The target is a bacterial ABM domain-containing protein.

Target sequence: MIKVIARSVIKENHLTDALSLYKLLVAETVKEQGCISYELFQELDDPNNLTLVEEWDDMDALKRHTQTSHFVTLVEKLAAYEKELPVLIYKKLF

Starting nanobody, numbered sequentially along its chain: EVQLVESGGGVVQPGGSLRLSCAASGFTFRYYGMYWYRQAAGIERELIASINWDGSTEYVKSVKGRFTISRDNSENTMYLQMNSLRAEDTGLYYCAKANLNLTVVGLLSPDLIIYWGQGTLVTVSS

A model of the two together, with the target as the first chain:
Amino acid sequence: MIKVIARSVIKENHLTDALSLYKLLVAETVKEQGCISYELFQELDDPNNLTLVEEWDDMDALKRHTQTSHFVTLVEKLAAYEKELPVLIYKKLF
Amino acid sequence: EVQLVESGGGVVQPGGSLRLSCAASGFTFRYYGMYWYRQAAGIERELIASINWDGSTEYVKSVKGRFTISRDNSENTMYLQMNSLRAEDTGLYYCAKANLNLTVVGLLSPDLIIYWGQGTLVTVSS
């Protein structure tokens, strides 16, 4: 099981558009084989700071996720609305 | 279909310079981070430099200060300017794309690289 943290800063006045795309992305991603959880969080003090918190069975599941049509299409559309921080990938220790 | 085509490799003396290019097609280039890897004989491919979609760059210690990664989004092309070349820089140089934006620190997950070019050979010899 791996944990993935993907943070984004949404560009001024684009939050509603970004959230619409994230809603579609989450809805499709949770259906994938090997997806344990896939949830979007908003920072309480900065509404434009969004974080995907993901759990996958293994690296193969994550790699397959990045090749799905919903990932490729929606991430490309999101790029117009956000600055994506580098993705962090963790193993669970306990 | 995603295609990555490297060019600009060649034979050069130590201390010399080369500029590599990576022509990209089949995706919206400006939205993705891009990566340069190299492979010396008998060694696994190693990441040497990355450039994010916003133009920010990262380098491994062995090339920092000598190599400069850059991109031209209007030409869908990534570059690697290599200065002060050394014999240990000899190898095949690959451009690479993942569908996630990874860092040099994220090298723990090299399996997330999805697309590779065919490579361009750089030989540094006297």

All structures and shifts in binding here are computed predictions, with no measurement to confirm them.

Problem: What happens when the nanobody takes Y31→H in CDR1, W53→E in CDR2 and D111→Y in CDR3?

Solution: The modelled interaction gets much weaker, with no reliable pose. Originally, Y31 rests on target E76 and A79, while W53 and the D111 backbone meet target K83 and K63 respectively. No single mutation can be blamed.

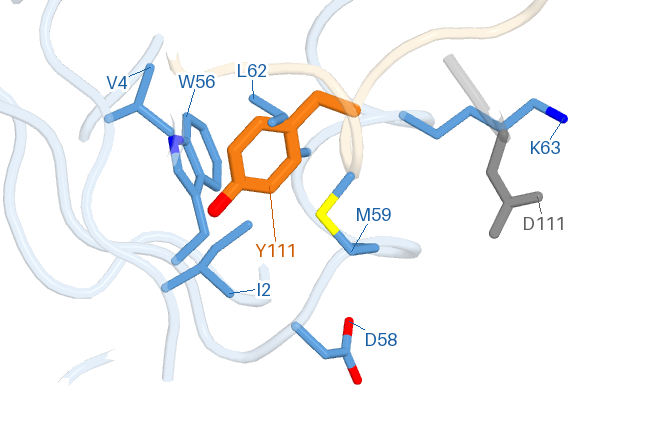
D111→Y (old side chain gray, new orange) overlaid on the parent's pose, with target I2, V4, W56, D58, M59, L62 and K63 in blue. The close-ups each come from a single predicted structure, whose polar contacts are dashed; the discussion ignores those that don't recur across predictions.

Problem: How does T28→K in CDR1 fare?

Solution: It greatly underperforms in silico and cannot be placed reliably. T28 only grazes target E76, whose charge might even suit lysine, so the contacts leave this unexplained.

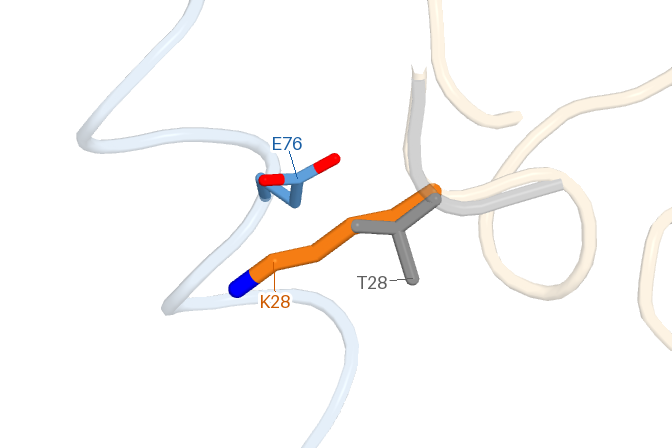
T28→K overlaid on the parent's pose, beside target E76.

Problem: What does Y31→H do alone?

Solution: The modelled interaction is essentially unchanged, and the parent sequence stays. Histidine keeps tyrosine's contact with target A79 but loses E76, while binder W53 gains a hydrogen bond to the target's E84 backbone. The first design's loss therefore probably involves its other mutations.

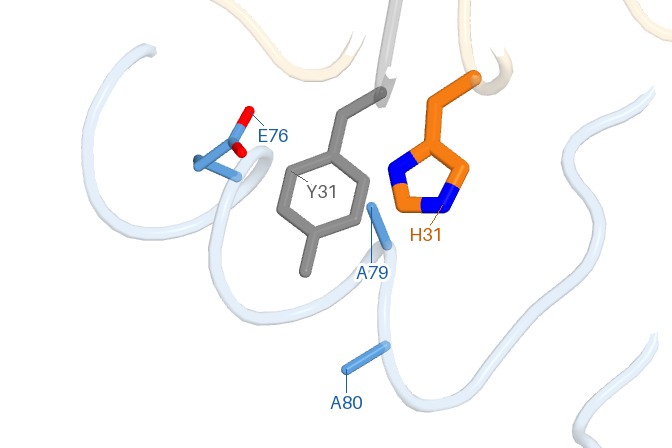
Y31→H with target E76, A79 and A80.

Problem: What about I114→N in CDR3?

Solution: This design far outperforms the start in silico and becomes the parent sequence. Isoleucine lies against target K63 and Q67, whereas asparagine hydrogen-bonds to T66 on the same helix. Hydrogen bonds also appear from binder W53 to the target's E84 backbone, and from the binder's I113 backbone to target K63. A small amide seems to suit this polar patch better than a hydrocarbon.

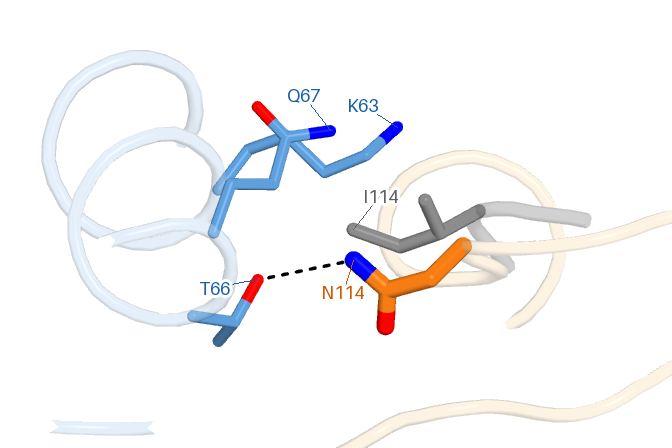
I114→N with target K63, T66 and Q67.

Problem: What follows from N99→Y in CDR3?

Solution: The modelled interaction gets far weaker, leaving the pose uncertain. N99 hydrogen-bonds to the backbone of target T66 and touches F71. Tyrosine is probably too long to reproduce that bond.

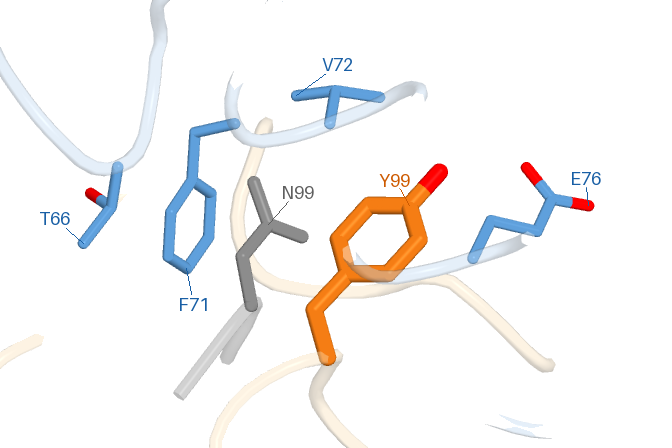
N99→Y with target T66, F71, V72 and E76.

Problem: How does Y31→M compare with the parent sequence?

Solution: It underperforms in silico. Methionine keeps target A79 and loses E76, and binder N101 trades a bond to the target's E84 backbone for one to its side chain. Histidine gives up the same packing harmlessly, so an aromatic ring may matter, although the parent sequences differ.

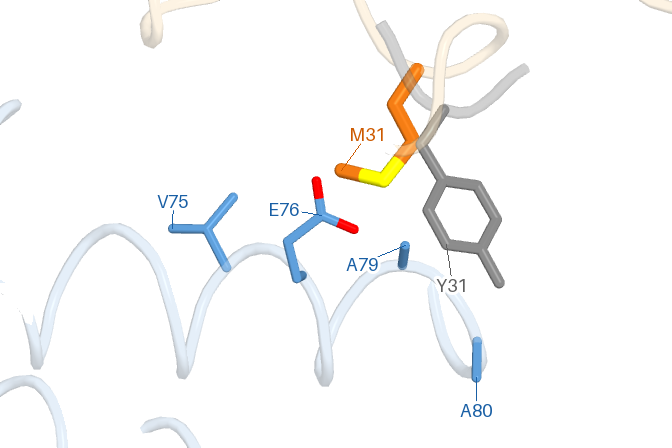
Y31→M with target V75, E76, A79 and A80.

Problem: What if CDR3 carries L112→R?

Solution: The modelled interaction weakens sharply, and no dependable pose emerges. Leucine nestles against target M59, L62 and K63. This largely greasy surface probably cannot repay the cost of stripping water from a charged arginine.

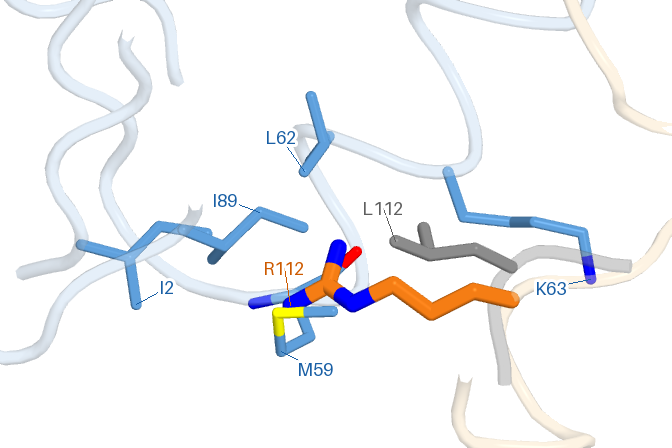
L112→R overlaid on the parent's pose, with target I2, M59, L62, K63 and I89.

Problem: And the neighbouring mutation, I113→N?

Solution: The design underperforms heavily in silico, with its placement unresolved. I113 bonds to target K63 through its backbone, which asparagine also has, so that contact offers no explanation. Isoleucine may instead support the loop's shape.

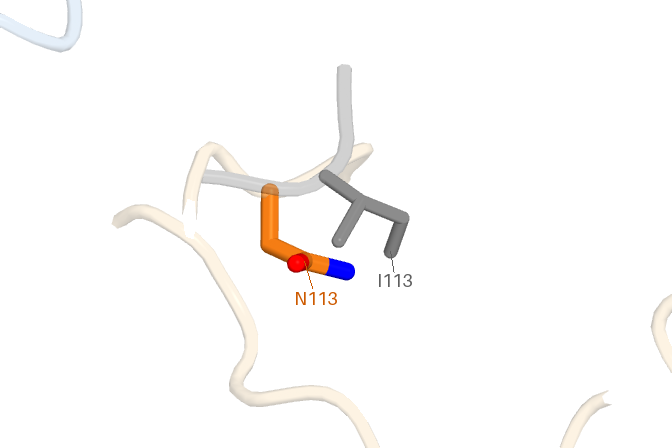
I113→N overlaid on the parent's pose, with no target residue near enough to draw.

Problem: What do T103→A, D111→N and L112→G do together in CDR3?

Solution: They make the modelled interaction much weaker, without a trustworthy pose. In the parent sequence, T103 touches target P86, and D111 and L112 hold the helix around target K63. Glycine removes leucine's packing surface and adds flexibility, a plausible cause that this design does not isolate.

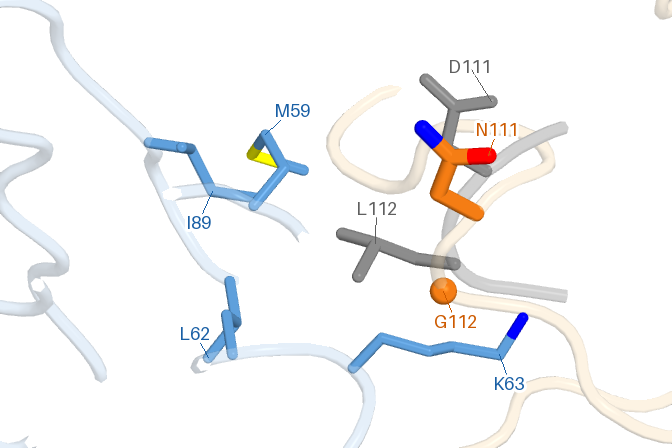
L112→G and D111→N overlaid on the parent's pose, with target M59, L62, K63 and I89.

Problem: Where does W53→Y in CDR2 lead?

Solution: The design performs about equally in silico and is not kept. Tyrosine preserves the hydrogen bond to the target's E84 backbone and leans on E84 instead of K83. Either aromatic hydrogen-bond donor appears to serve.

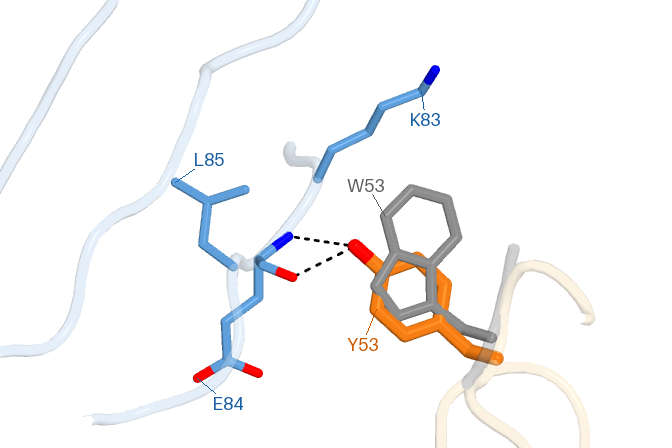
W53→Y with target K83, E84 and L85.

Problem: How about W53→R at the same position?

Solution: The modelled interaction gets stronger, making this the parent sequence. Arginine leaves target K83 and E84 and hydrogen-bonds to the backbone of A79. Its long, positive side chain may suit the end of that helix, where carbonyls tend to be exposed.

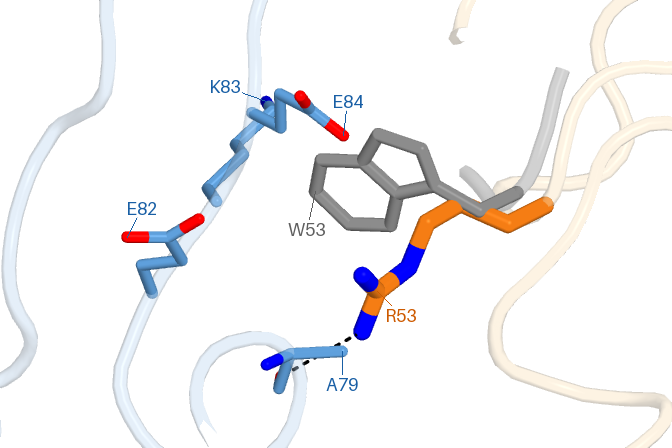
W53→R with target A79, E82, K83 and E84.

Problem: What comes of combining R53→N with N99→Y and N101→S in CDR3?

Solution: The combination greatly underperforms in silico. N53 loses the bond to target A79 and only brushes K83. Y99 contacts target F71 and V72 but forfeits the T66 bond. S101 keeps the backbone pairing with target V87 but drops the E84 bond. Binder D111 and L112 also release target K63, and a new salt bridge from binder D54 to target K83 apparently cannot compensate.

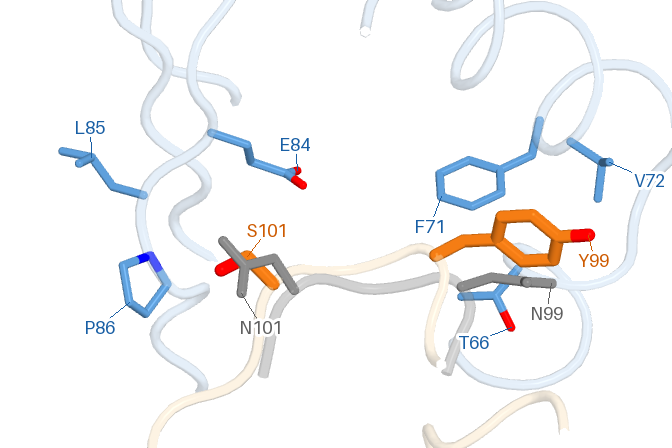
N101→S and N99→Y with target T66, F71, V72, E84, L85 and P86.

Problem: How does CDR3 respond to N101→R, T103→V and L112→Q?

Solution: The modelled interaction becomes far weaker, with no convincing pose. In the parent sequence, N101 bonds to the backbone of target E84 and V87, T103 skims the target near P86, and L112 covers target M59 and L62. Crowding at 101 or polarity at 112 could be responsible.

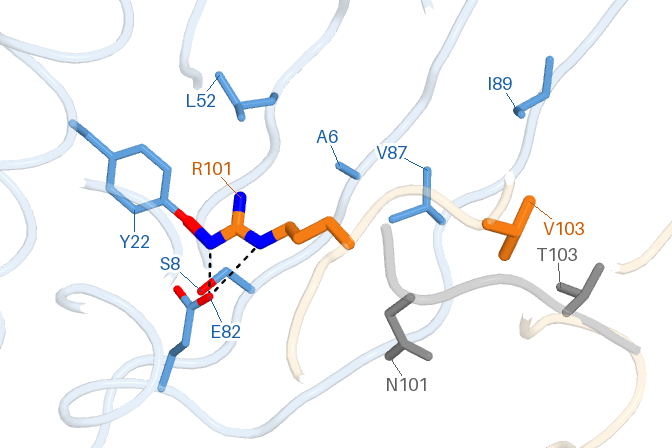
N101→R and T103→V with target A6, S8, Y22, L52, E82, V87 and I89.

Problem: What results from R30→S in CDR1 with R53→W and E58→Y in CDR2?

Solution: The design outperforms the parent sequence in silico and replaces it. W53 exchanges arginine's bond to target A79 for its earlier K83 and E84 contacts. S30 just reaches target K83, while R30, E58 and Y58 make no lasting contact. Binder T28 gains target A79, and binder Y31 gains target V75 and a hydrogen bond to E82. Since tryptophan alone trails arginine, the other mutations probably contribute, perhaps by resettling CDR1, but neither is isolated.

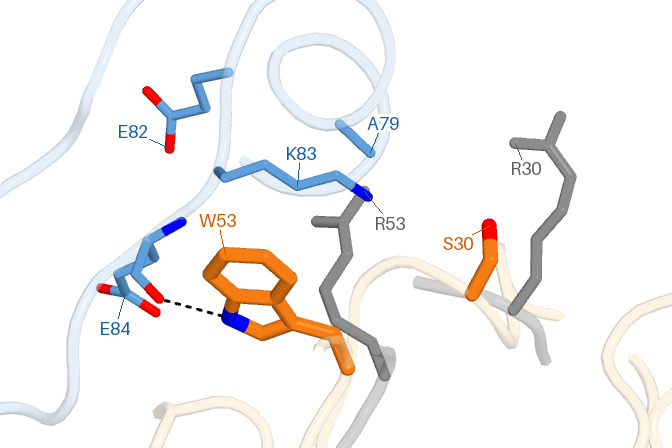
R53→W and R30→S with target A79, E82, K83 and E84.

Problem: What if Y32→R in CDR1 joins N99→Y and I113→W?

Solution: The modelled interaction gets much weaker, and the pose is undetermined. Y32 and N99 supply hydrogen bonds to target E76 and T66 respectively, while I113 scarcely meets target K63. N99→Y is damaging alone in an earlier parent sequence and may suffice here.

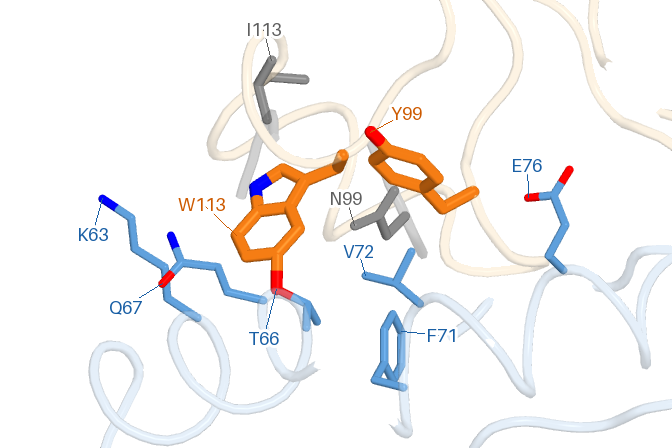
N99→Y and I113→W with target K63, T66, Q67, F71, V72 and E76.

Problem: What is the effect of Y31→N?

Solution: In silico, it underperforms by a wide margin. Tyrosine spans target V75, A79 and E82 and bonds to E82. Asparagine keeps only A79 of these, bonding to its backbone and to K83. Binder T28 also loses target A79, and the binder's N101 backbone loses its bond to target E84. The new bonds seemingly cannot replace the ring's broad packing.

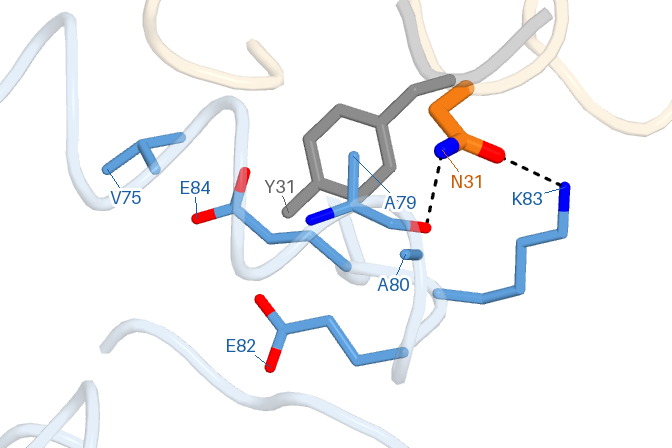
Y31→N with target V75, A79, A80, E82, K83 and E84.

Problem: How does N101→E in CDR3 turn out?

Solution: The modelled interaction gets weaker. Glutamate still lies along target E84, L85 and P86 and pairs with the V87 backbone, but loses asparagine's hydrogen bonds to E84. Its side chain cannot donate such a bond and may be repelled by that acid. CDR1 also loosens: T28 loses target A79, and Y31 loses target V75 and the E82 bond, though it regains E76.

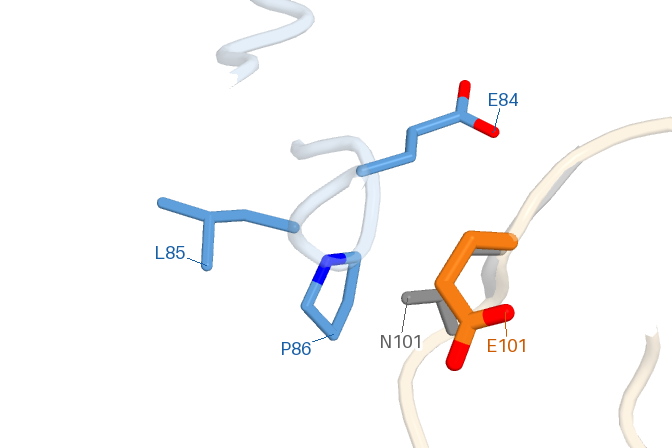
N101→E with target E84, L85 and P86.

Problem: And the opposite charge, N101→K?

Solution: It underperforms severely in silico. Lysine turns toward target V75 and A79, bonding to the V75 backbone and giving up the E84 and V87 bonds. The same CDR1 contacts disappear. With both charges disfavoured, asparagine's short, neutral amide is probably what fits.

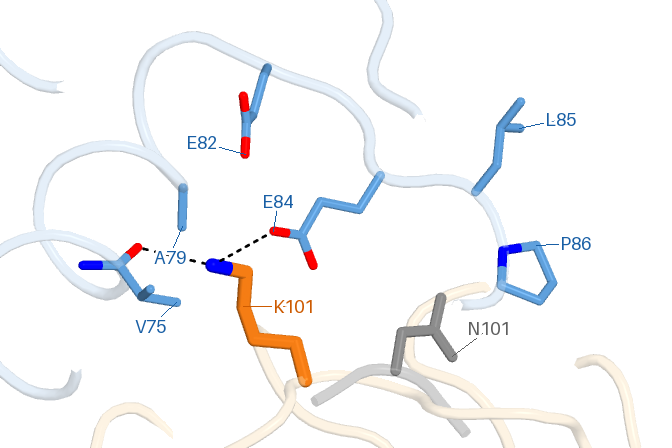
N101→K with target V75, A79, E82, E84, L85 and P86.

Problem: What does L102→D in CDR3 bring?

Solution: The modelled interaction gets far weaker. Aspartate presses against target P86, which leucine only skims, and placing a charge beside that nonpolar ring may be costly. The same CDR1 contacts are lost again, although binder Y31 and N99 gain packing against target E76 and T66 respectively.

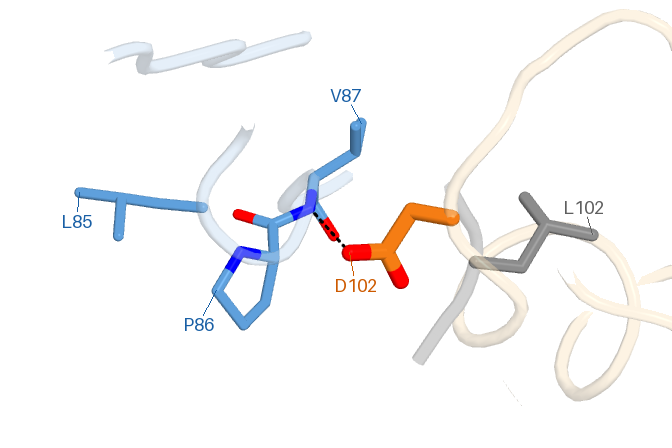
L102→D with target L85, P86 and V87.

The best design carries R30→S, E58→Y and I114→N, and far outperforms the start in silico, with a confidently predicted interface.

Its sequence: EVQLVESGGGVVQPGGSLRLSCAASGFTFSYYGMYWYRQAAGIERELIASINWDGSTYYVKSVKGRFTISRDNSENTMYLQMNSLRAEDTGLYYCAKANLNLTVVGLLSPDLINYWGQGTLVTVSS

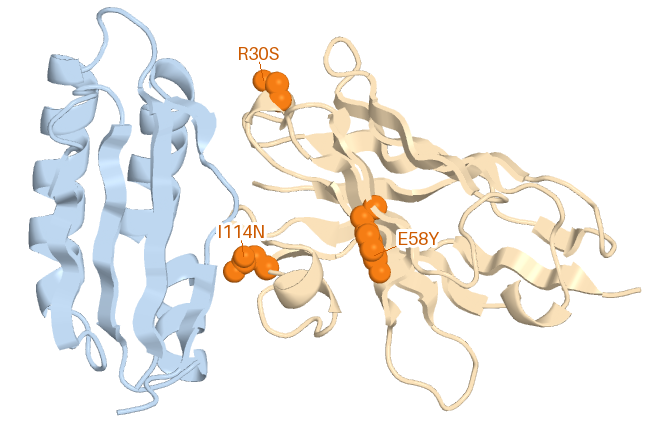
The final complex, target pale blue and binder pale orange, with side chains that differ from the start as orange spheres.

For this target, the predictions favour a CDR3 that joins hydrophobic packing to short polar side chains. Binder L100 and L112 cover the surface formed by target M59, L62, F71 and V87, and the binder's D111 backbone holds target K63. Asparagines at binder 99 and 114 bond to target T66, while another at 101 follows the target backbone from E84 to V87.

In CDR1, the predictions favour an aromatic ring at 31 over target A79, with T28 and Y32 bonding to target E76. Binder position 53 is more permissive, accepting tryptophan, tyrosine or arginine, all large donors able to reach the target backbone. The predictions argue against charge at binder 101, 102 and 112, lysine at 28, tyrosine at 99, methionine or asparagine at 31, and asparagine at 113.